Designing an antibody against a Campylobacter SMI1/KNR4 family protein

The target is an SMI1/KNR4 family protein from Campylobacter, possibly just one domain of it, and the binder is an antibody Fv. Every structure and binding effect here is a computer prediction, not a measurement.

Target sequence: MEWKYVKNTTIDRILEVEKQYNIKLPEDLKQCILSYNNGRPSYNIFDTQKTKNRTIKKLLSYNKEDKENIFTFANIIGEENKNCFPIAIDEFGNFICLQDNKIVLWLHETASVEFIANSFNEFLELLHK

Starting design: VH: EVQLVESGGGLIQPGGSLRLSCAASGLTIYKYYMHWVRQAPGKGLEWVSVLDLVGTQNYADSVKGRFTISRNNSKNTLYLQMNSLRAEDTAIYYCARQVDSYLHSWGQGTLVTVSS VL: DIQMTQSPSSVSASVGDRVTITCRASQGIYTRLAWYQQKPGKAPQLLIYAASNLASGVPPRFSGSGSGTDFTLTITSLQPEDFASYYCQQINESQIATFGGGTKVEIK

This is the structural model for those sequences.
Amino acid sequence: MEWKYVKNTTIDRILEVEKQYNIKLPEDLKQCILSYNNGRPSYNIFDTQKTKNRTIKKLLSYNKEDKENIFTFANIIGEENKNCFPIAIDEFGNFICLQDNKIVLWLHETASVEFIANSFNEFLELLHK
Amino acid sequence: EVQLVESGGGLIQPGGSLRLSCAASGLTIYKYYMHWVRQAPGKGLEWVSVLDLVGTQNYADSVKGRFTISRNNSKNTLYLQMNSLRAEDTAIYYCARQVDSYLHSWGQGTLVTVSS
Amino acid sequence: DIQMTQSPSSVSASVGDRVTITCRASQGIYTRLAWYQQKPGKAPQLLIYAASNLASGVPPRFSGSGSGTDFTLTITSLQPEDFASYYCQQINESQIATFGGGTKVEIK
Repeated sequence: MEWKYVKNTTIDRILEVEKQYNIKLPEDLKQCILSYNNGRPSYNIFDTQKTKNRTIKKLLSYNKEDKENIFTFANIIGEENKNCFPIAIDEFGNFICLQDNKIVLWLHETASVEFIANSFNEFLELLHK
Repeated sequence: EVQLVESGGGLIQPGGSLRLSCAASGLTIYKYYMHWVRQAPGKGLEWVSVLDLVGTQNYADSVKGRFTISRNNSKNTLYLQMNSLRAEDTAIYYCARQVDSYLHSWGQGTLVTVSS
Repeated sequence: DIQMTQSPSSVSASVGDRVTITCRASQGIYTRLAWYQQKPGKAPQLLIYAASNLASGVPPRFSGSGSGTDFTLTITSLQPEDFASYYCQQINESQIATFGGGTKVEIK
């Protein structure tokens, strides 16, 4: 798996997000953010329990100065579903989210959630070309 | 109920400028990818432009450099600034809301006629 | 950009006929294909999404099929209200939408 367009972040920026949104991020996710913040994975196709051939565009950035960042999109999700925290976005404005320590796809229009994986590392293992 | 209402169309001479508006109700436009699509009289649908969730723009080659898509979030309104208009820009212009990979909601359209 | 080739450009048909419209993408798009119906003087309306799913309120005489590059819209028993133009469409990863050239379904 290759990652492109990485913009480095720091543990302090991750901790600031946890504090601001009153959330504890899983360690597997934090390690990926420290290595590949803002990154676009080369294997980007996955299925949910309900739909096939979904895509991940990129991880959301933990840096406020980056365009597609956690701070911009957490407000969108929080207005619709307070139990979903966005971690990535697809090309179509749907969000890959943490919900109850699981990885889900949040579909903006229907306010519905589709299960993907039980952990962030499991989600990465589902990605293919 | 979702409604998109376009306005600002009219008759203009070649080289002129117009700004189209798309006023939205029943949805918050900055939460969606928003598009302009046009249809010349008797012709098919032609995609014109998109504005993404963070304000990044994309355009069809035929309008690039002449048209600018934008929005005003406090007015919940999408815009298309059209400069250096040409006869081939004559069309009905629709705004449309993207849901997933599909244009789910469309306005009624506004007619732009470019002729001398 | 992904080009969408739609055929036929027009169909002359009678009420009760079966009508088939095809759409070909210049590269694979999985099932990310929509069909729109446009009646004269009206805006387009979503008919089918994800290649085969009917939009809300669309009668079951409409069906869509296909994946990859080749897609089909079928009307199994044409009704008077189905005389319209039909367009296929995809949106790519850069949110660039492309439409097929359209198919006008006319009364015979």

Numbering runs sequentially along each chain. Antibody residues are labelled heavy-chain or light-chain.

Initially, heavy-chain CDR1 lies against target I76 and H108, while CDR2 covers target K67, E68 and F73. In CDR3, heavy-chain R97 and D100 form salt bridges with target E109 and R54. Both chains gather around the target's E91–G93 loop, and light-chain CDR1 reaches target I45 and N53. Each design mutates the template, meaning the best design so far, and is compared with it.

1. What happens to affinity when light-chain I91→P/N92→Q is introduced? Result: predicted affinity falls sharply. In CDR3, light-chain I91 rests against target F92, which light-chain N92 only grazes. The mutant cannot be placed reliably on the target. Proline restricts the backbone and may distort this loop, though either mutation could be responsible. The template stays.

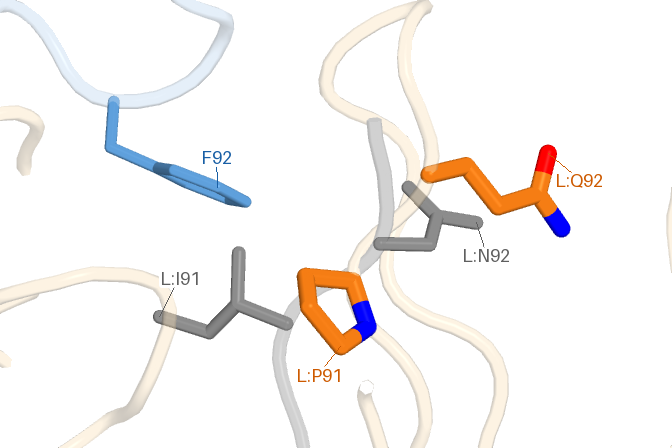
Light-chain I91→P/N92→Q near target F92, with old side chains gray, new ones orange and target residues blue. Throughout, dashed lines are the polar contacts of just the one model drawn; only those that persist from model to model count as bonds in the text.

2. Could heavy-chain D100→Y/light-chain Y30→E weaken the interaction? Result: yes, the prediction is much weaker binding. Besides pairing with target R54, heavy-chain D100 hydrogen-bonds to target N94, while light-chain Y30 leans on target I45 and N53. No dependable pose emerges. Losing both a salt bridge and an aromatic surface plausibly explains this, and neither mutation is kept.

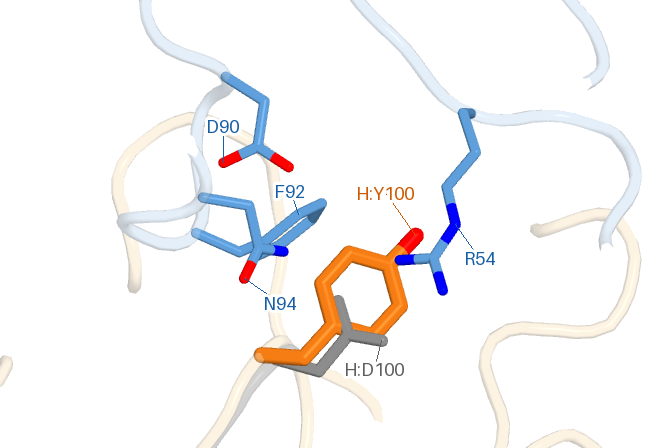
Heavy-chain D100→Y, overlaid on the template's pose, near target R54, D90, F92 and N94.

3. A quick check on heavy-chain Y32→D/light-chain I91→K: gain, loss or wash? Result: a large predicted loss. Heavy-chain Y32 normally sits against target H108, and light-chain I91 against target F92. The mutant's placement is uncertain, perhaps because charged groups make poor substitutes for hydrophobic surface beside these rings. The template is unchanged.

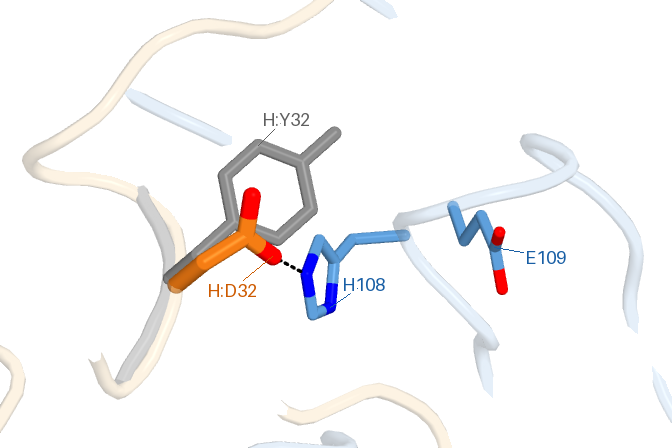
Heavy-chain Y32→D beside target H108 and E109.

4. Does heavy-chain Y30→F/Q98→F weaken or strengthen binding? Result: it is expected to weaken it greatly. Heavy-chain Y30 only brushes target I76 and E79, and heavy-chain Q98 scarcely reaches target F92. Such light contacts do not explain why the mutant has no trustworthy pose. Both mutations are dropped.

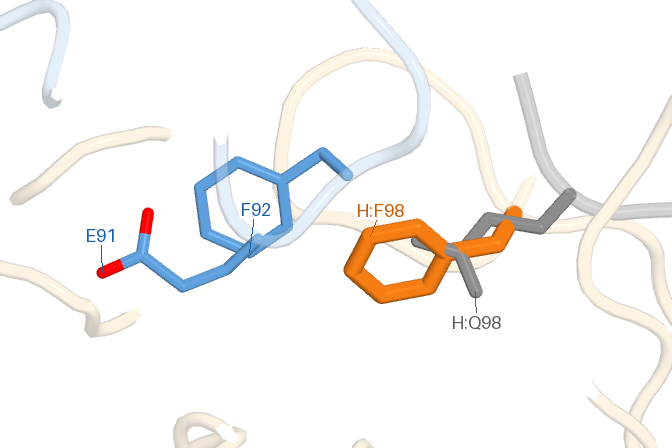
Heavy-chain Q98→F near target E91 and F92.

5. Plainly, does heavy-chain D100→Y/light-chain R32→F help or harm binding? Result: it harms predicted binding badly. Light-chain R32 lies against target F92 and hydrogen-bonds to the backbone of target N53. Phenylalanine cannot donate that side-chain bond, and tyrosine cannot replace the charge of heavy-chain D100. Either loss might leave the complex as poorly defined as it is. The template stands.

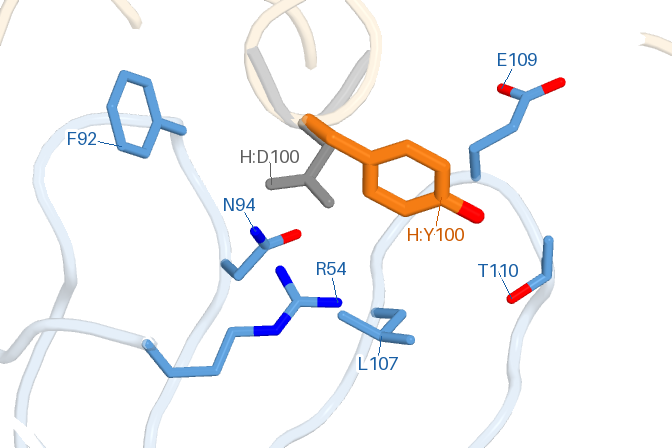
Heavy-chain D100→Y, overlaid on the template's pose, among target R54, F92, N94 and E109.

6. How does affinity respond to heavy-chain D100→V/light-chain Q95→L? Result: computed affinity drops steeply. Light-chain Q95 hydrogen-bonds to the backbone of target E91, while heavy-chain D100 engages target R54 and N94. Hydrocarbon side chains can make none of these bonds, which may be why no clear binding position is found. Neither mutation carries forward.

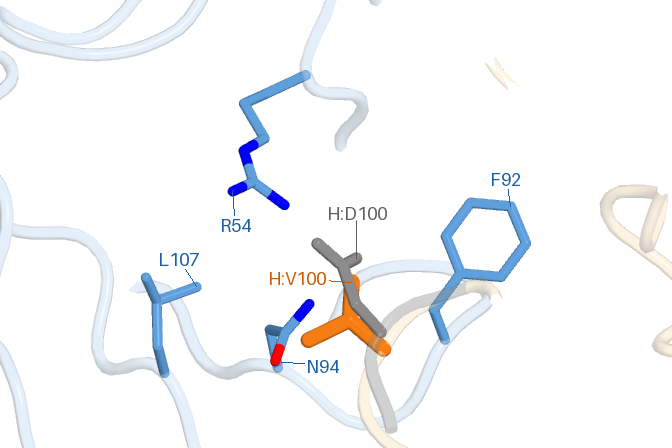
Heavy-chain D100→V, overlaid on the template's pose, near target R54, F92, N94 and L107.

7. Could heavy-chain D100→N/S101→V weaken the interaction? Result: yes, the model predicts a severe weakening. Asparagine keeps aspartate's shape without its charge, while valine replaces a small polar residue touching target F92. The pose becomes unreliable. Attraction to target R54 may matter more than repulsion from nearby target D90, but the valine clouds that inference. The template stays.

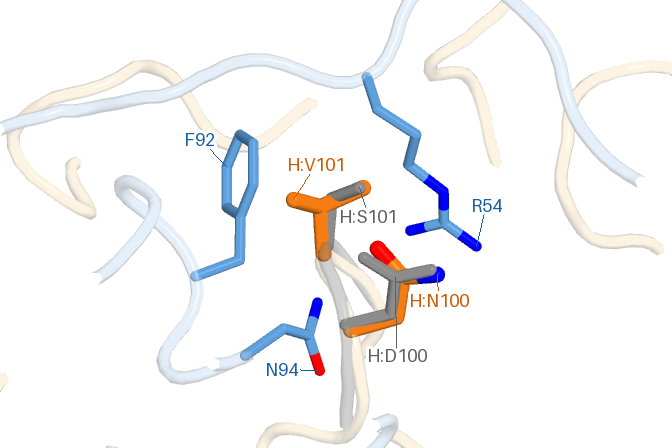
Heavy-chain D100→N/S101→V, overlaid on the template's pose, beside target R54, F92 and N94.

8. Is heavy-chain D100→Q/light-chain E93→H a gain, a loss or a wash? Result: a heavy predicted loss. Light-chain E93 starts out against target E91, so histidine removes an acid from beside another acid. Yet the mutant has no convincing pose. The missing charge at heavy-chain 100 is the suspect shared with earlier designs, although it is never tested alone. Both mutations are discarded.

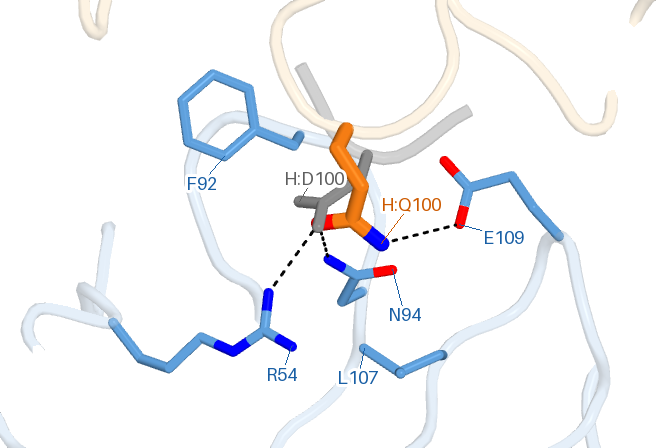
Heavy-chain D100→Q near target R54, F92, N94 and E109.

9. Does heavy-chain H104→L/light-chain E93→G weaken or strengthen binding? Result: it is predicted to strengthen it. In heavy-chain CDR3, H104 has no consistent target contact, whereas leucine settles against target E109. Light-chain G93 largely withdraws from target E91, possibly easing repulsion. Elsewhere, heavy-chain Y30 closes onto target I76, and heavy-chain Y33 loses contact with target E91. The credit cannot be divided, and this design becomes the template.

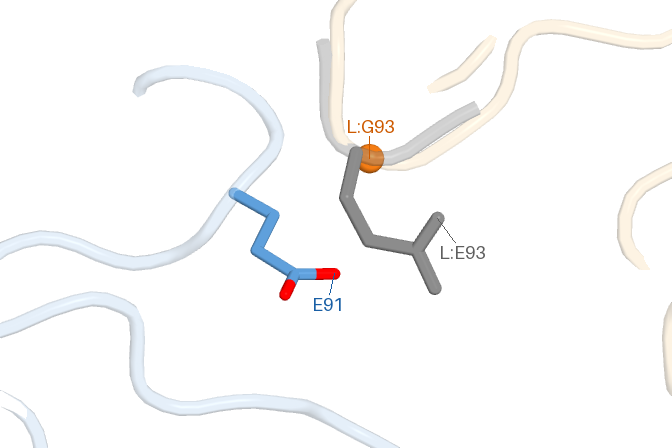
Light-chain E93→G beside target E91.

10. Does heavy-chain Y32→T/R97→M help or harm binding? Result: it harms modelled binding. Threonine touches target E109 instead of target H108, where the tyrosine rested. Methionine gives up the arginine's salt bridge to target E109 and finds no steady partner, and heavy-chain L104 also loses that glutamate. This helical patch seems to prefer a ring and a positive charge. The template remains design 9.

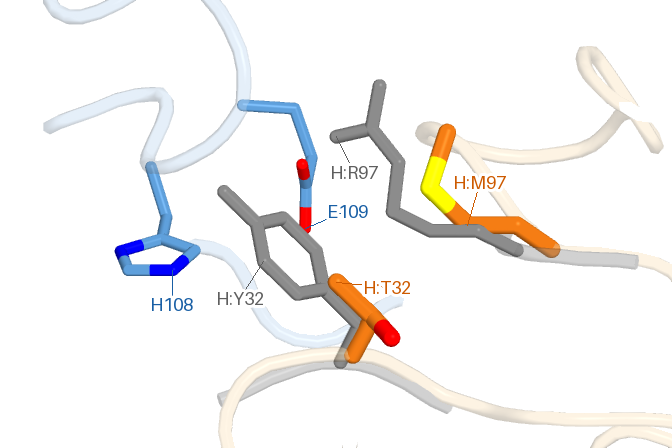
Heavy-chain Y32→T/R97→M beside target H108 and E109.

11. What happens to affinity with heavy-chain Y32→Q/V54→Y? Result: predicted affinity falls a long way. Heavy-chain V54 nestles among target K67, E68 and F73, where tyrosine may be too bulky. Glutamine meanwhile removes the ring that meets target H108. With no reliable pose, these explanations remain tentative. The template holds.

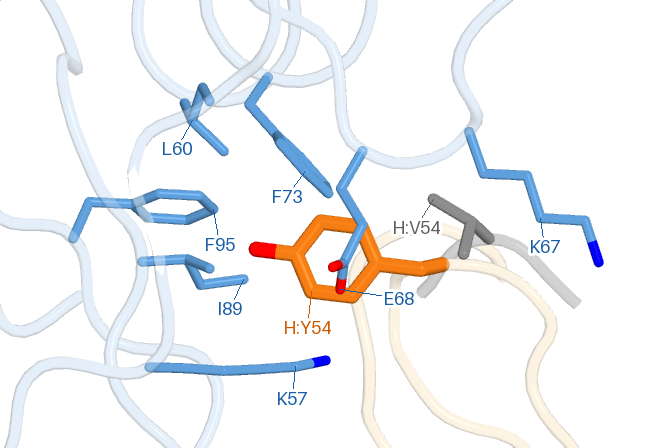
Heavy-chain V54→Y, overlaid on the template's pose, among target K67, E68, F73 and F95.

12. Could heavy-chain Y30→W/L53→Q weaken the interaction? Result: unlikely; the prediction is stronger binding. Tryptophan keeps the tyrosine's contact with target I76 while offering a broader ring. Glutamine retains the leucine's contact with target F73 and also reaches target I76. Fuller coverage of this hydrophobic helix face may explain the gain, and both mutations join the template.

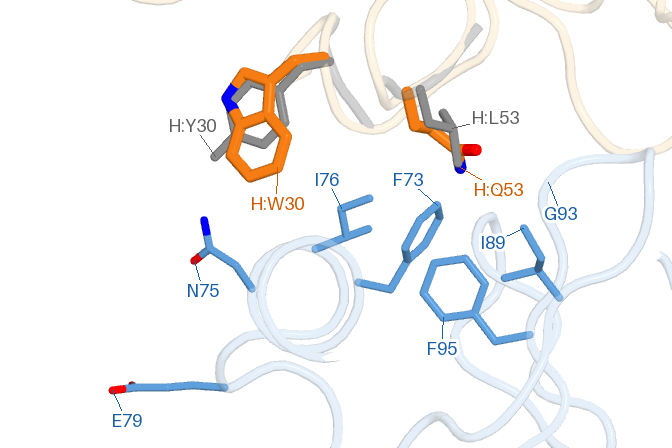
Heavy-chain Y30→W/L53→Q near target F73, N75, I76 and E79.

13. A quick check on heavy-chain Y33→L/S101→T: gain, loss or wash? Result: a predicted gain. Heavy-chain Y33 lies along target E91–G93, whereas leucine only skims E91 and G93. Threonine keeps the serine's contact with target F92 and adds a methyl group. Light-chain I91 also regains its starting contact with target F92. The pair may let that ring sit more snugly, and this design becomes the template.

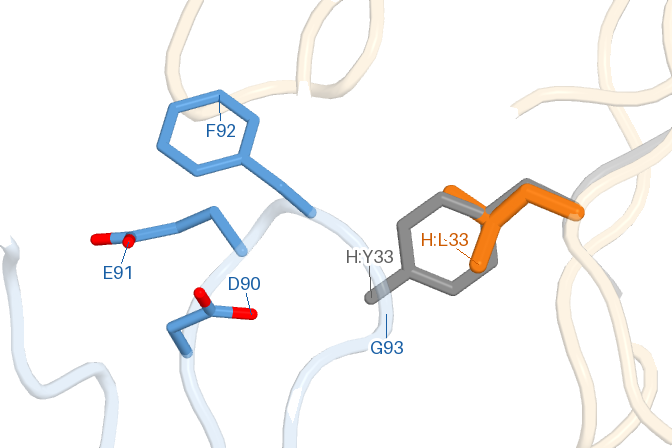
Heavy-chain Y33→L beside target D90, E91, F92 and G93.

14. Does heavy-chain V54→P/L104→D weaken or strengthen binding? Result: it is expected to weaken it drastically. Proline may bend CDR2 where valine meets target K67, E68 and F73. Aspartate puts a negative charge where leucine touches target E109, inviting repulsion. The mutant's position cannot be resolved, so both causes are conjecture. Neither mutation is kept.

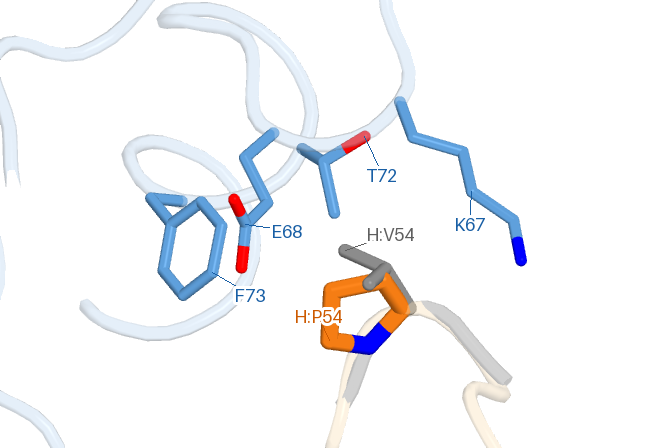
Heavy-chain V54→P, overlaid on the template's pose, near target K67, E68, T72 and F73.

15. Plainly, does light-chain Y30→L/R32→I help or harm binding? Result: it does great harm to predicted binding. Where tyrosine rested on target N53, leucine only grazes target I45 and N53. Isoleucine still meets target F92 but lacks the arginine's hydrogen bond to the target N53 backbone. Light-chain Q95 also loses its bond to the target E91 backbone. Hydrophobic contact alone appears insufficient here, and the template stays.

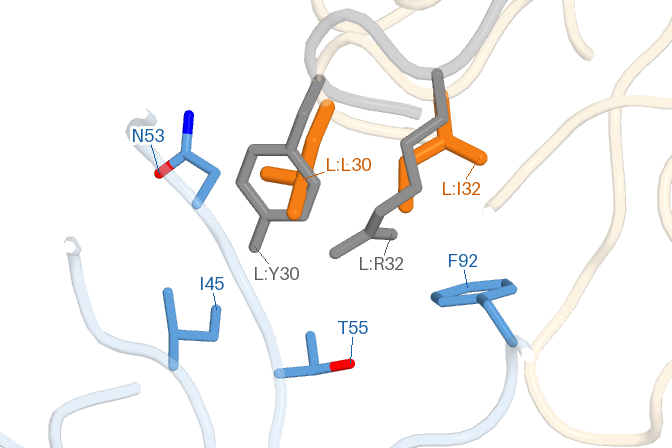
Light-chain Y30→L/R32→I near target I45, N53, T55 and F92.

The best overall is design 13, carrying heavy-chain Y30→W/Y33→L/L53→Q/S101→T/H104→L and light-chain E93→G. Its modelled interface is confident, and its predicted binding is far better than the starting design's.

Final design: VH: EVQLVESGGGLIQPGGSLRLSCAASGLTIWKYLMHWVRQAPGKGLEWVSVLDQVGTQNYADSVKGRFTISRNNSKNTLYLQMNSLRAEDTAIYYCARQVDTYLLSWGQGTLVTVSS VL: DIQMTQSPSSVSASVGDRVTITCRASQGIYTRLAWYQQKPGKAPQLLIYAASNLASGVPPRFSGSGSGTDFTLTITSLQPEDFASYYCQQINGSQIATFGGGTKVEIK

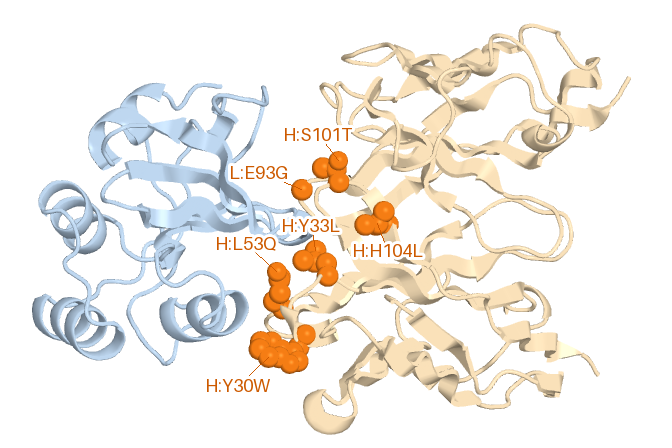
The final complex, with the target pale blue, the binder pale orange and side chains that differ from the start as orange spheres.

What does this target want? Mutations always came in pairs, so each preference is an inference. The predictions favor charge partners for target R54 and E109, supplied by heavy-chain D100 and R97, with nonpolar heavy-chain L104 alongside E109. They also favor hydrogen-bond donors for the backbone of target N53 and E91, supplied by light-chain R32 and Q95.

Around target F92, the favored side chains are modest ones, heavy-chain T101 and light-chain I91, with less bulk nearby at heavy-chain 33 and light-chain 93. The target's F73–I76 helix face suits a broad ring at heavy-chain 30, glutamine at 53 and compact valine at 54. Tyrosines at heavy-chain 32 and light-chain 30 cover target H108 and N53.

The predictions argue against neutralizing heavy-chain D100, trading hydrogen-bonding side chains for purely hydrophobic ones, placing acids near target H108 and E109, or putting proline at heavy-chain 54 or light-chain 91.